The target is EthD, the ethyl tert-butyl ether degradation protein from Novosphingobium.

Target sequence: MAKYVMVVQSKAKPGRDDEYNEWYDSTHAPEILSLPGMKSCRRFDYAMGMAGEPGLPYLALYEVEIDDIQPILAEMGRRAESGEISQSDALDGPASVLWFYKQRD

Starting nanobody, numbered sequentially like the target: QVQLAESGGGLVQPGGSLRLSCSASGGNSDIKVGGWYRQAPGKQRELVASILIGVDTETNYADSVKGRFTISRDNVEKRVYLEMNNLKPEDTAVYYCNALSLFKVYWGQGTQVTVSS

Backbone model:
């Protein structure tokens, strides 16, 4: 069993931040937490950056415990198609990112 | 928004070969999870081949195309390919690629493949 963090940095379309965050907190995060290996989700607002490019406005950190992340990706695709993972038009998808990091030994 | 584009379709004789290409643009254009589907007139869209690119690459094929079709992905050009060999008339269909980006599945517009003697 391996530990990961799934990092989602996101931005809402102009003027739609409240809509985006309400959907994320009330609907989307619970749906993502139902994926295999997902243990928790914490949500953050961008505060400041000391160096590099400015961070996106919103961050979600999911704790993940699973031997292999590929089943998560397959199931995410299936549920996105079936509607079990909801979508929001308020999300600026092209500006947003999703990464997996494996915990170091 | 991610946009997918298929190319490489066309008219070919039975026993021939075609190579389909799927490219992504906009946002995150790196396809890690995706596949090829086809729909013949009057039939439901069916999976042809799928690809998952993590630590290892996993592929899956419909029984009707095993041994004849190969799905692959070029890490440099970020394109997903479907190499179709020994084509048969029953392979005639519109072929679509898809990809998962973030939490949404995107579809291309489709490319026609016609296998006719």
């Amino acid at each position: 069993m391996a530990k990961y963090v799934m990092v989602v940095q996101s931005k809402a379309k102009p003027g739609r931040d409240d809509e985006y965050n309400e959907w994320y907190d009330s609907t989307h995060a619970p749906e993502i937490l139902s994926l295999p290996g997902m243990k928790s989700c914490r949500r953050f607002d961008y505060a400041m950056g000391m160096a590099g490019e400015p961070g996106l406005p919103y961050l979600a950190l999911y704790e993940v415990e699973i031997d292999d992340i590929q089943p998560i990706l397959a199931e995410m695709g299936r549920r996105a198609e079936s509607g079990e993972i909801s979508q929001s038009d308020a999300l600026d998808g092209p500006a947003s990112v999703l990464w997996f990091y494996k915990q170091r030994d | 928004q991610v946009q997918l584009a298929e190319s490489g379709g066309g008219l070919v004789q039975p026993g021939g070969s075609l190579r389909l290409s799927c490219s992504a643009s906009g946002g995150n254009s790196d396809i890690k999870v995706g596949g090829w589907y086809r729909q013949a007139p009057g039939k439901q869209r069916e999976l042809v081949a799928s690809i998952l690119i993590g630590v290892d690459t996993e592929t899956n094929y419909a029984d009707s195309v095993k041994g004849r079709f190969t799905i692959s992905r070029d890490n440099v050009e970020k394109r997903v390919y479907l190499e179709m060999n020994n084509l048969k008339p029953e392979d005639t269909a519109v072929y679509y690629c898809n990809a998962l980006s973030l939490f949404k599945v995107y579809w291309g517009q489709g490319t026609q493949v016609t296998v006719s003697s």

Every structure and binding effect here is inferred by computation, and none has been measured.

## Mutant 1: D56Y+V105D

Q: The nanobody's D56, in CDR2, grazes target Q70, while V105, in CDR3, rests against target G77 and E81. What's D56Y+V105D likely to do to binding?

A: Likely diminish it sharply. No reliable binding pose emerges, so the starting design remains the incumbent, our best so far. Aspartate may be repelled by E81, but either substitution could be responsible.

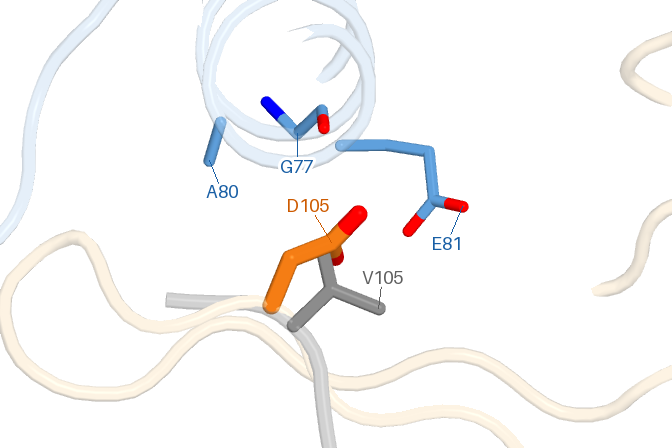
V105D near target G77, A80 and E81, with the old side chain gray, the new one orange and target residues blue. Each close-up shows one of several predicted models, with close polar atoms joined by dashes; the text follows the consensus of the predictions, so the two can differ.

## Mutant 2: V105K

Q: Evaluate the effect on affinity of V105K, which replaces that same valine beside target G77 and E81.

A: Predicted affinity increases, making this the incumbent. Lysine keeps the G77 contact and forms a salt bridge with E81, which probably outweighs the lost contact between binder K104 and target Q87.

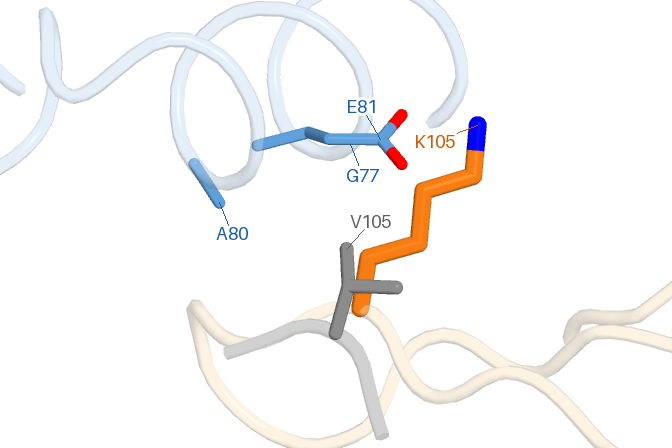
V105K with target G77, A80 and E81.

## Mutant 3: E58R

Q: E58, in CDR2, sits near another negative charge, target D68. How would E58R change engagement with the target?

A: It greatly weakens predicted engagement, and the complex can't be modelled with confidence. Charge alone would suggest a gain, so the contacts don't explain this one.

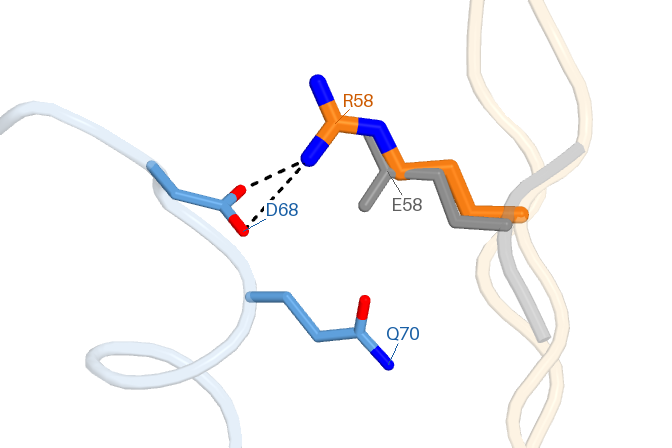
E58R with target D68 and Q70.

## Mutant 4: L52N

Q: In the incumbent, CDR2's L52 lies against target I69, Q70 and L73. What's L52N likely to do to binding?

A: Likely diminish it badly, leaving no trustworthy pose. Asparagine is close to leucine in size but polar, and probably makes a poor partner for the greasy I69 and L73.

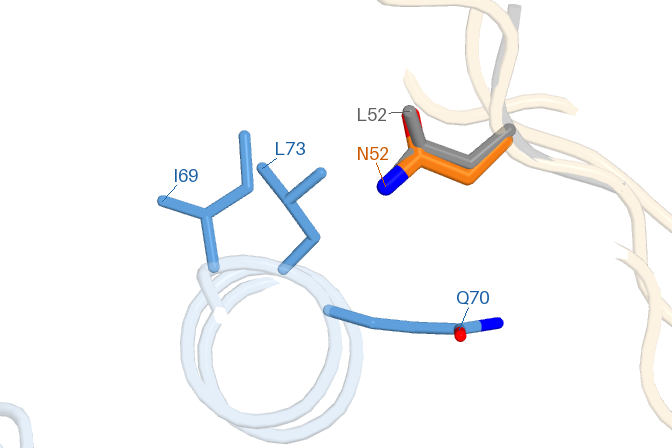
L52N laid onto the earlier design's pose, with target I69, Q70 and L73.

## Mutant 5: E58Q+L100P

Q: Binder E58 neighbors target D68, and L100, in CDR3, touches target L73, M76 and G77. Evaluate the effect of E58Q+L100P on affinity.

A: Predicted affinity drops steeply, with no dependable pose. Proline could distort CDR3 and sacrifice leucine's packing, though we can't separate that from neutralizing E58.

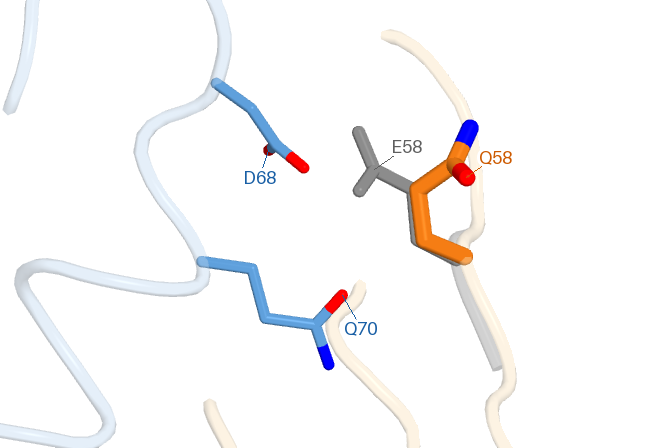
E58Q laid onto the earlier design's pose, with target D68 and Q70.

## Mutant 6: V33Y+K105N

Q: V33, in CDR1, touches target L73, while binder K105 contacts target G77 and pairs with E81. How would V33Y+K105N change engagement?

A: It strengthens modelled engagement, and both substitutions enter the incumbent. Y33 spreads across Q70, L73 and A74 on a target helix. N105 trades the salt bridge for a hydrogen bond to G77's backbone, and binder L100 loses touch with G77. The tyrosine's wider coverage may help, but this pair alone can't assign credit.

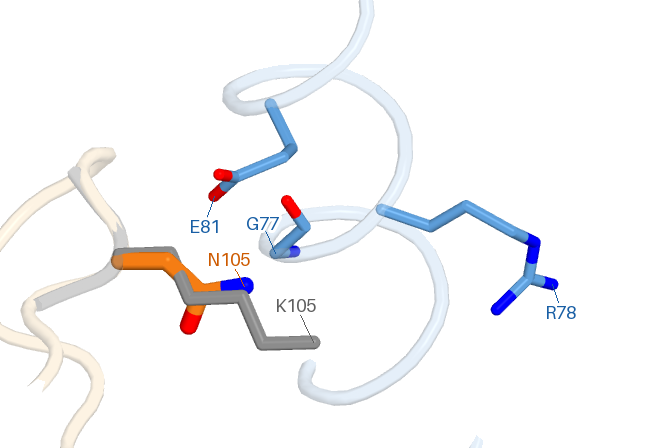
K105N with target G77, R78 and E81.

## Mutant 7: L52F

Q: Binder L52 now touches target Q70 and L73. What's L52F likely to do to binding?

A: Likely diminish it. Phenylalanine keeps both contacts and reaches target I69, but binder S50 loses its hydrogen bond to Q70. The ring may fit this space less well than leucine does.

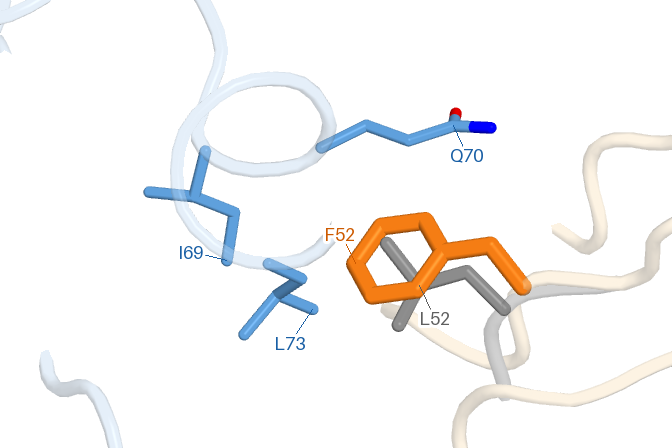
L52F with target I69, Q70 and L73.

## Mutant 8: S101F

Q: S101, in CDR3, has no consistent contact with the target. Evaluate the effect of S101F on affinity.

A: Computed affinity increases, and F101 joins the incumbent, although it makes no lasting contact either. Binder Y33 replaces S50 as the hydrogen-bond partner of target Q70, and binder F103 loses target M6. The benefit may be indirect, through loop shape, but the contacts don't establish why.

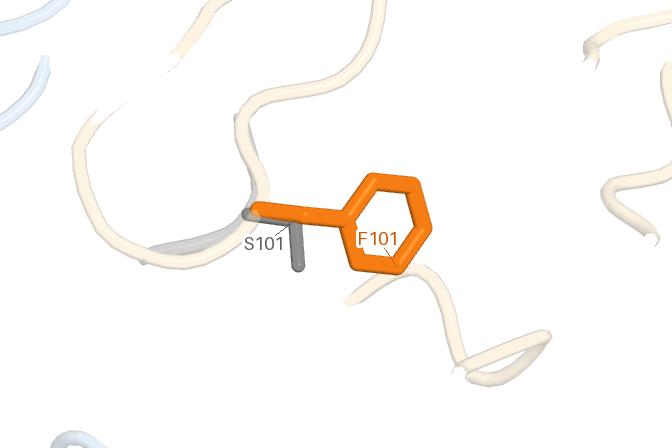
S101F, with no target residue close enough to draw.

## Mutant 9: F103Q

Q: CDR3's F103 nestles among target V8, H28, I32, M76 and L98, and its backbone hydrogen-bonds to target Q87. How would F103Q change engagement?

A: It weakens predicted engagement severely. Glutamine hydrogen-bonds to H28 and still touches M76 and L98, but loses V8, I32 and the Q87 bond. A polar bond apparently can't replace a ring filling this mostly hydrophobic pocket.

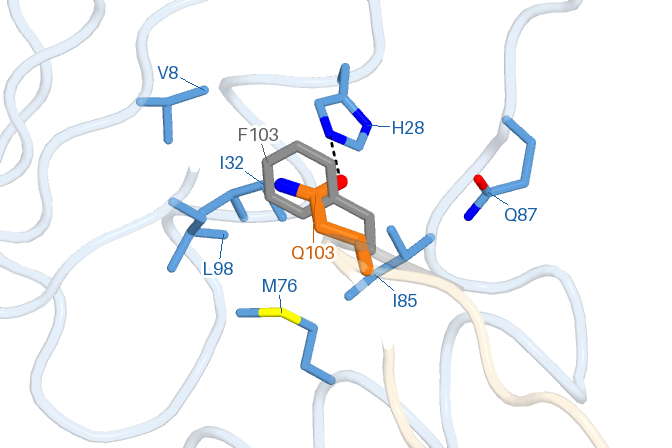
F103Q with target V8, H28, I32, M76, Q87 and L98.

## Mutant 10: Y33V

Q: Binder Y33 covers target Q70, L73 and A74 and hydrogen-bonds to Q70. What's Y33V, a return to the starting residue, likely to do to binding?

A: Likely diminish it greatly. Valine reaches only L73. Because nothing else is substituted, this shows that the tyrosine matters in the incumbent, probably through both its broad ring and its hydrogen bond.

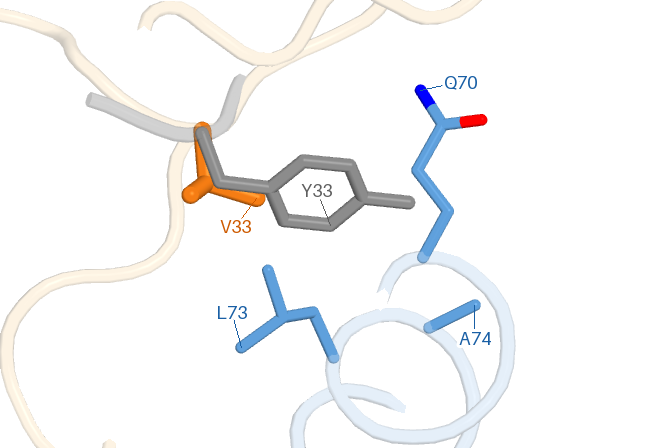
Y33V with target Q70, L73 and A74.

## Mutant 11: L52P+F103W

Q: Binder L52 leans on target Q70 and L73, and F103 occupies the pocket around target I32 and M76. Evaluate the effect of L52P+F103W on affinity.

A: Predicted affinity falls sharply, and no convincing pose is found. Proline may disturb the CDR2 backbone, tryptophan may overfill the pocket, or both.

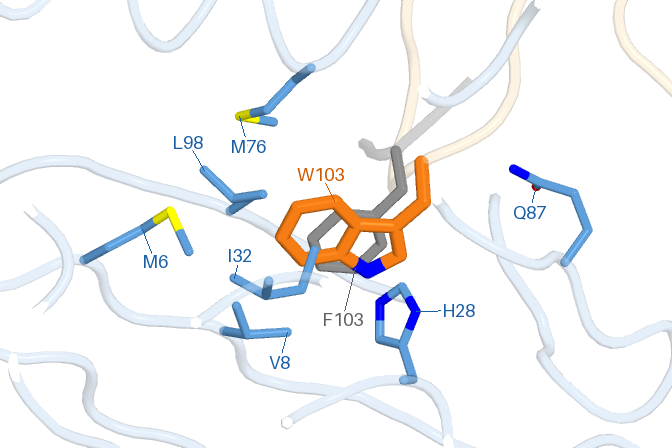
F103W with target M6, V8, H28, I32, M76, Q87 and L98.

## Mutant 12: L52I

Q: How would L52I, which swaps the leucine against target Q70 and L73 for its isomer, change engagement?

A: It weakens modelled engagement by a wide margin. Isoleucine touches the same residues, while binder Y33 stops packing against Q70 and binder F103 regains target M6. Branching nearer the backbone may unsettle Y33, but these small shifts hardly explain so large a loss.

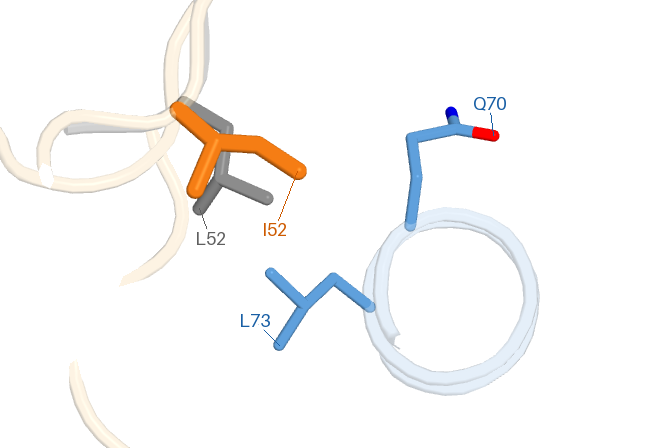
L52I with target Q70 and L73.

## Mutant 13: F103L

Q: Binder F103 reaches target V8, H28, I32, M76 and L98. What's F103L likely to do to binding?

A: Likely diminish it heavily. Leucine retains only M76, and the backbone bond to target Q87 disappears. Nearby, binder L100 loses M76 and L102 loses target S96. Being hydrophobic seems insufficient here without phenylalanine's size and flat shape.

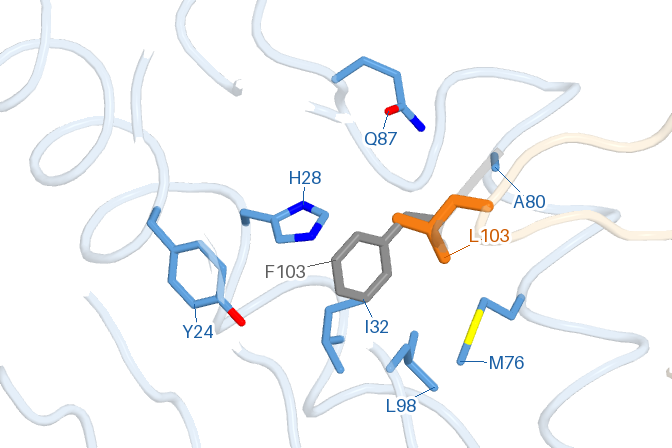
F103L with target H28, I32, M76, Q87 and L98.

## Mutant 14: L102T

Q: L102, in CDR3, lies across target L91, S96, V97 and L98, where a loop meets a strand. Evaluate the effect of L102T on affinity.

A: Computed affinity decreases steeply. Threonine holds on to L98 alone, and is probably too short and polar to cover this largely nonpolar patch.

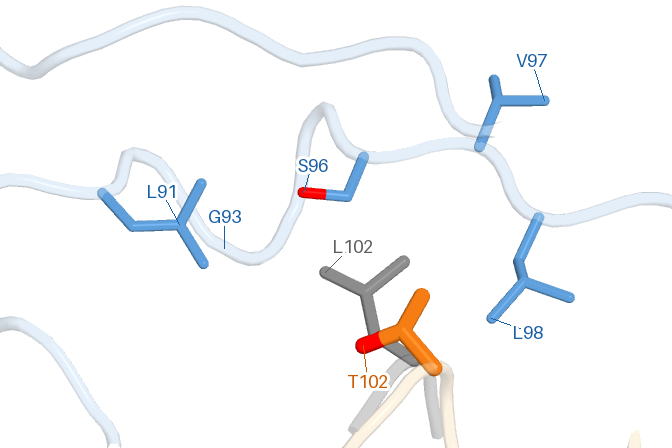
L102T with target L91, S96, V97 and L98.

## Mutant 15: L102Q+N105K

Q: Binder L102 covers that same patch, and N105 hydrogen-bonds to the backbone of target G77. How would L102Q+N105K change engagement?

A: It greatly weakens predicted engagement, leaving the pose uncertain. Lysine at 105 worked in an earlier incumbent, so suspicion falls on the polar glutamine, though it isn't tested alone.

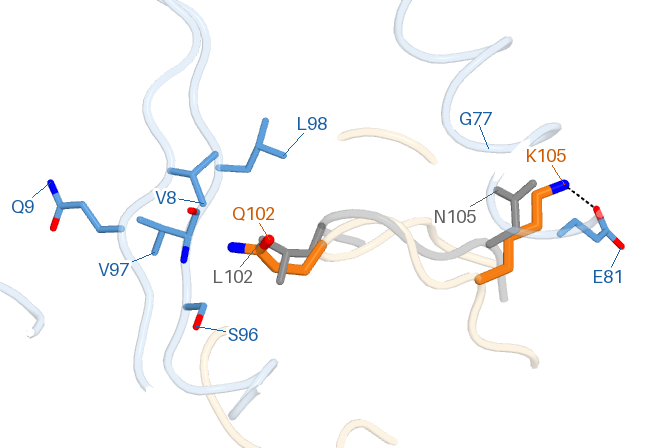
L102Q+N105K with target G77, E81, S96, V97 and L98.

## Mutant 16: L102Y

Q: What's L102Y, which replaces the leucine on target L91, S96, V97 and L98, likely to do to binding?

A: Likely diminish it, though less than threonine does. Tyrosine keeps all those contacts and adds target V8, so lost contact can't explain the decline. Its bulk or hydroxyl may suit the patch poorly.

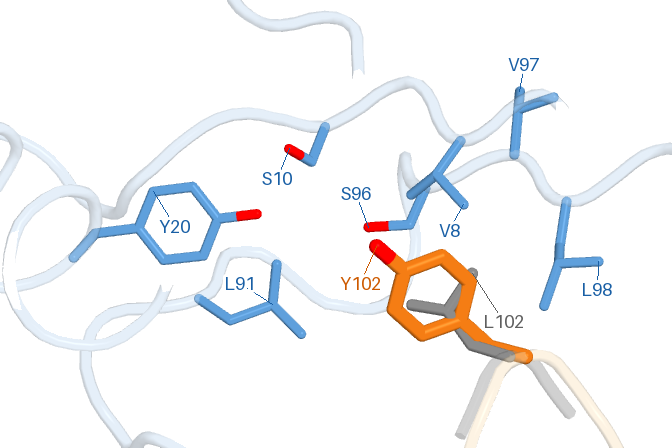
L102Y with target V8, L91, S96, V97 and L98.

## Mutant 17: G27A

Q: G27, in CDR1, just brushes target P94. Evaluate the effect of G27A on affinity.

A: There's no discernible effect on predicted affinity, so the incumbent keeps its glycine. Alanine's methyl settles against P94, but this small peripheral contact seems to add little.

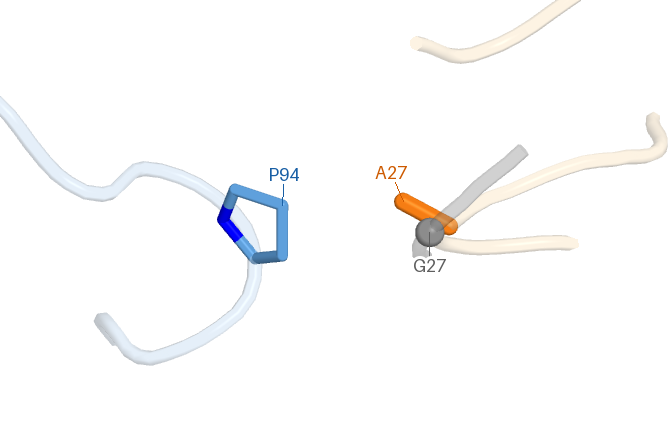
G27A with target P94.

## Mutant 18: F103G

Q: How would F103G, which removes the binder's side chain from among target V8, H28, I32, M76 and L98, change engagement?

A: It weakens modelled engagement drastically, and the pose shifts. Glycine only skims target M76, G77 and A80, while binder Y33 loses target A74 and its bond to Q70. The phenylalanine appears to anchor the whole arrangement.

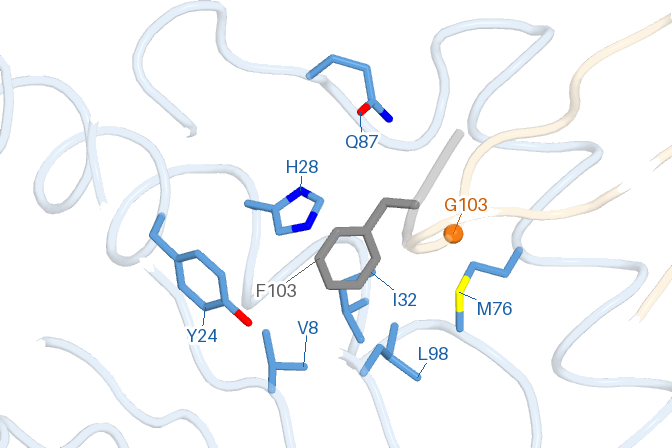
F103G with target V8, H28, I32, M76, Q87 and L98.

## What EthD wants from a binder

The best design is mutant 8, which carries V33Y+S101F+V105N relative to the start. It is predicted to bind far better, with a confidently modelled interface.

Final sequence: QVQLAESGGGLVQPGGSLRLSCSASGGNSDIKYGGWYRQAPGKQRELVASILIGVDTETNYADSVKGRFTISRDNVEKRVYLEMNNLKPEDTAVYYCNALFLFKNYWGQGTQVTVSS

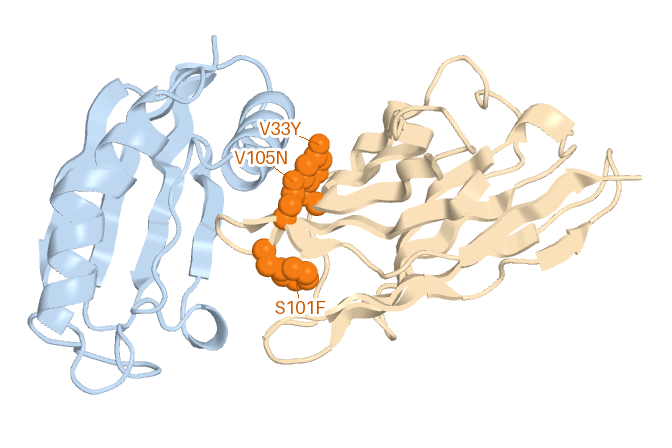
The final complex, with the target pale blue, the binder pale orange and the side chains that differ from the start as orange spheres.

The predictions favor a hydrophobic anchor in CDR3: phenylalanine at 103, filling the pocket lined by target V8, H28, I32, M76 and L98, and leucine at 102, covering target L91 and S96 through L98. Phenylalanine at 101 also helps, apparently indirectly.

Along the target's helix, they favor tyrosine at binder position 33, which packs and hydrogen-bonds at Q70, and specifically leucine at 52. At 105, lysine pairing with target E81 beats valine, while the best design uses asparagine bonded to target G77; the two are never compared alone. Binder L100, against target L73 and M76, and framework W107, hydrogen-bonded to E81, round out the interface.

The predictions discourage smaller or polar side chains at binder positions 102 and 103, tyrosine at 102, and arginine at 58, despite the nearby target D68. Prolines at 52 and 100, tryptophan at 103 and aspartate at 105 are suspect, but appear only in pairs. Above all, the models seem to reward shape, since neither a similar residue nor an extra contact guarantees a gain.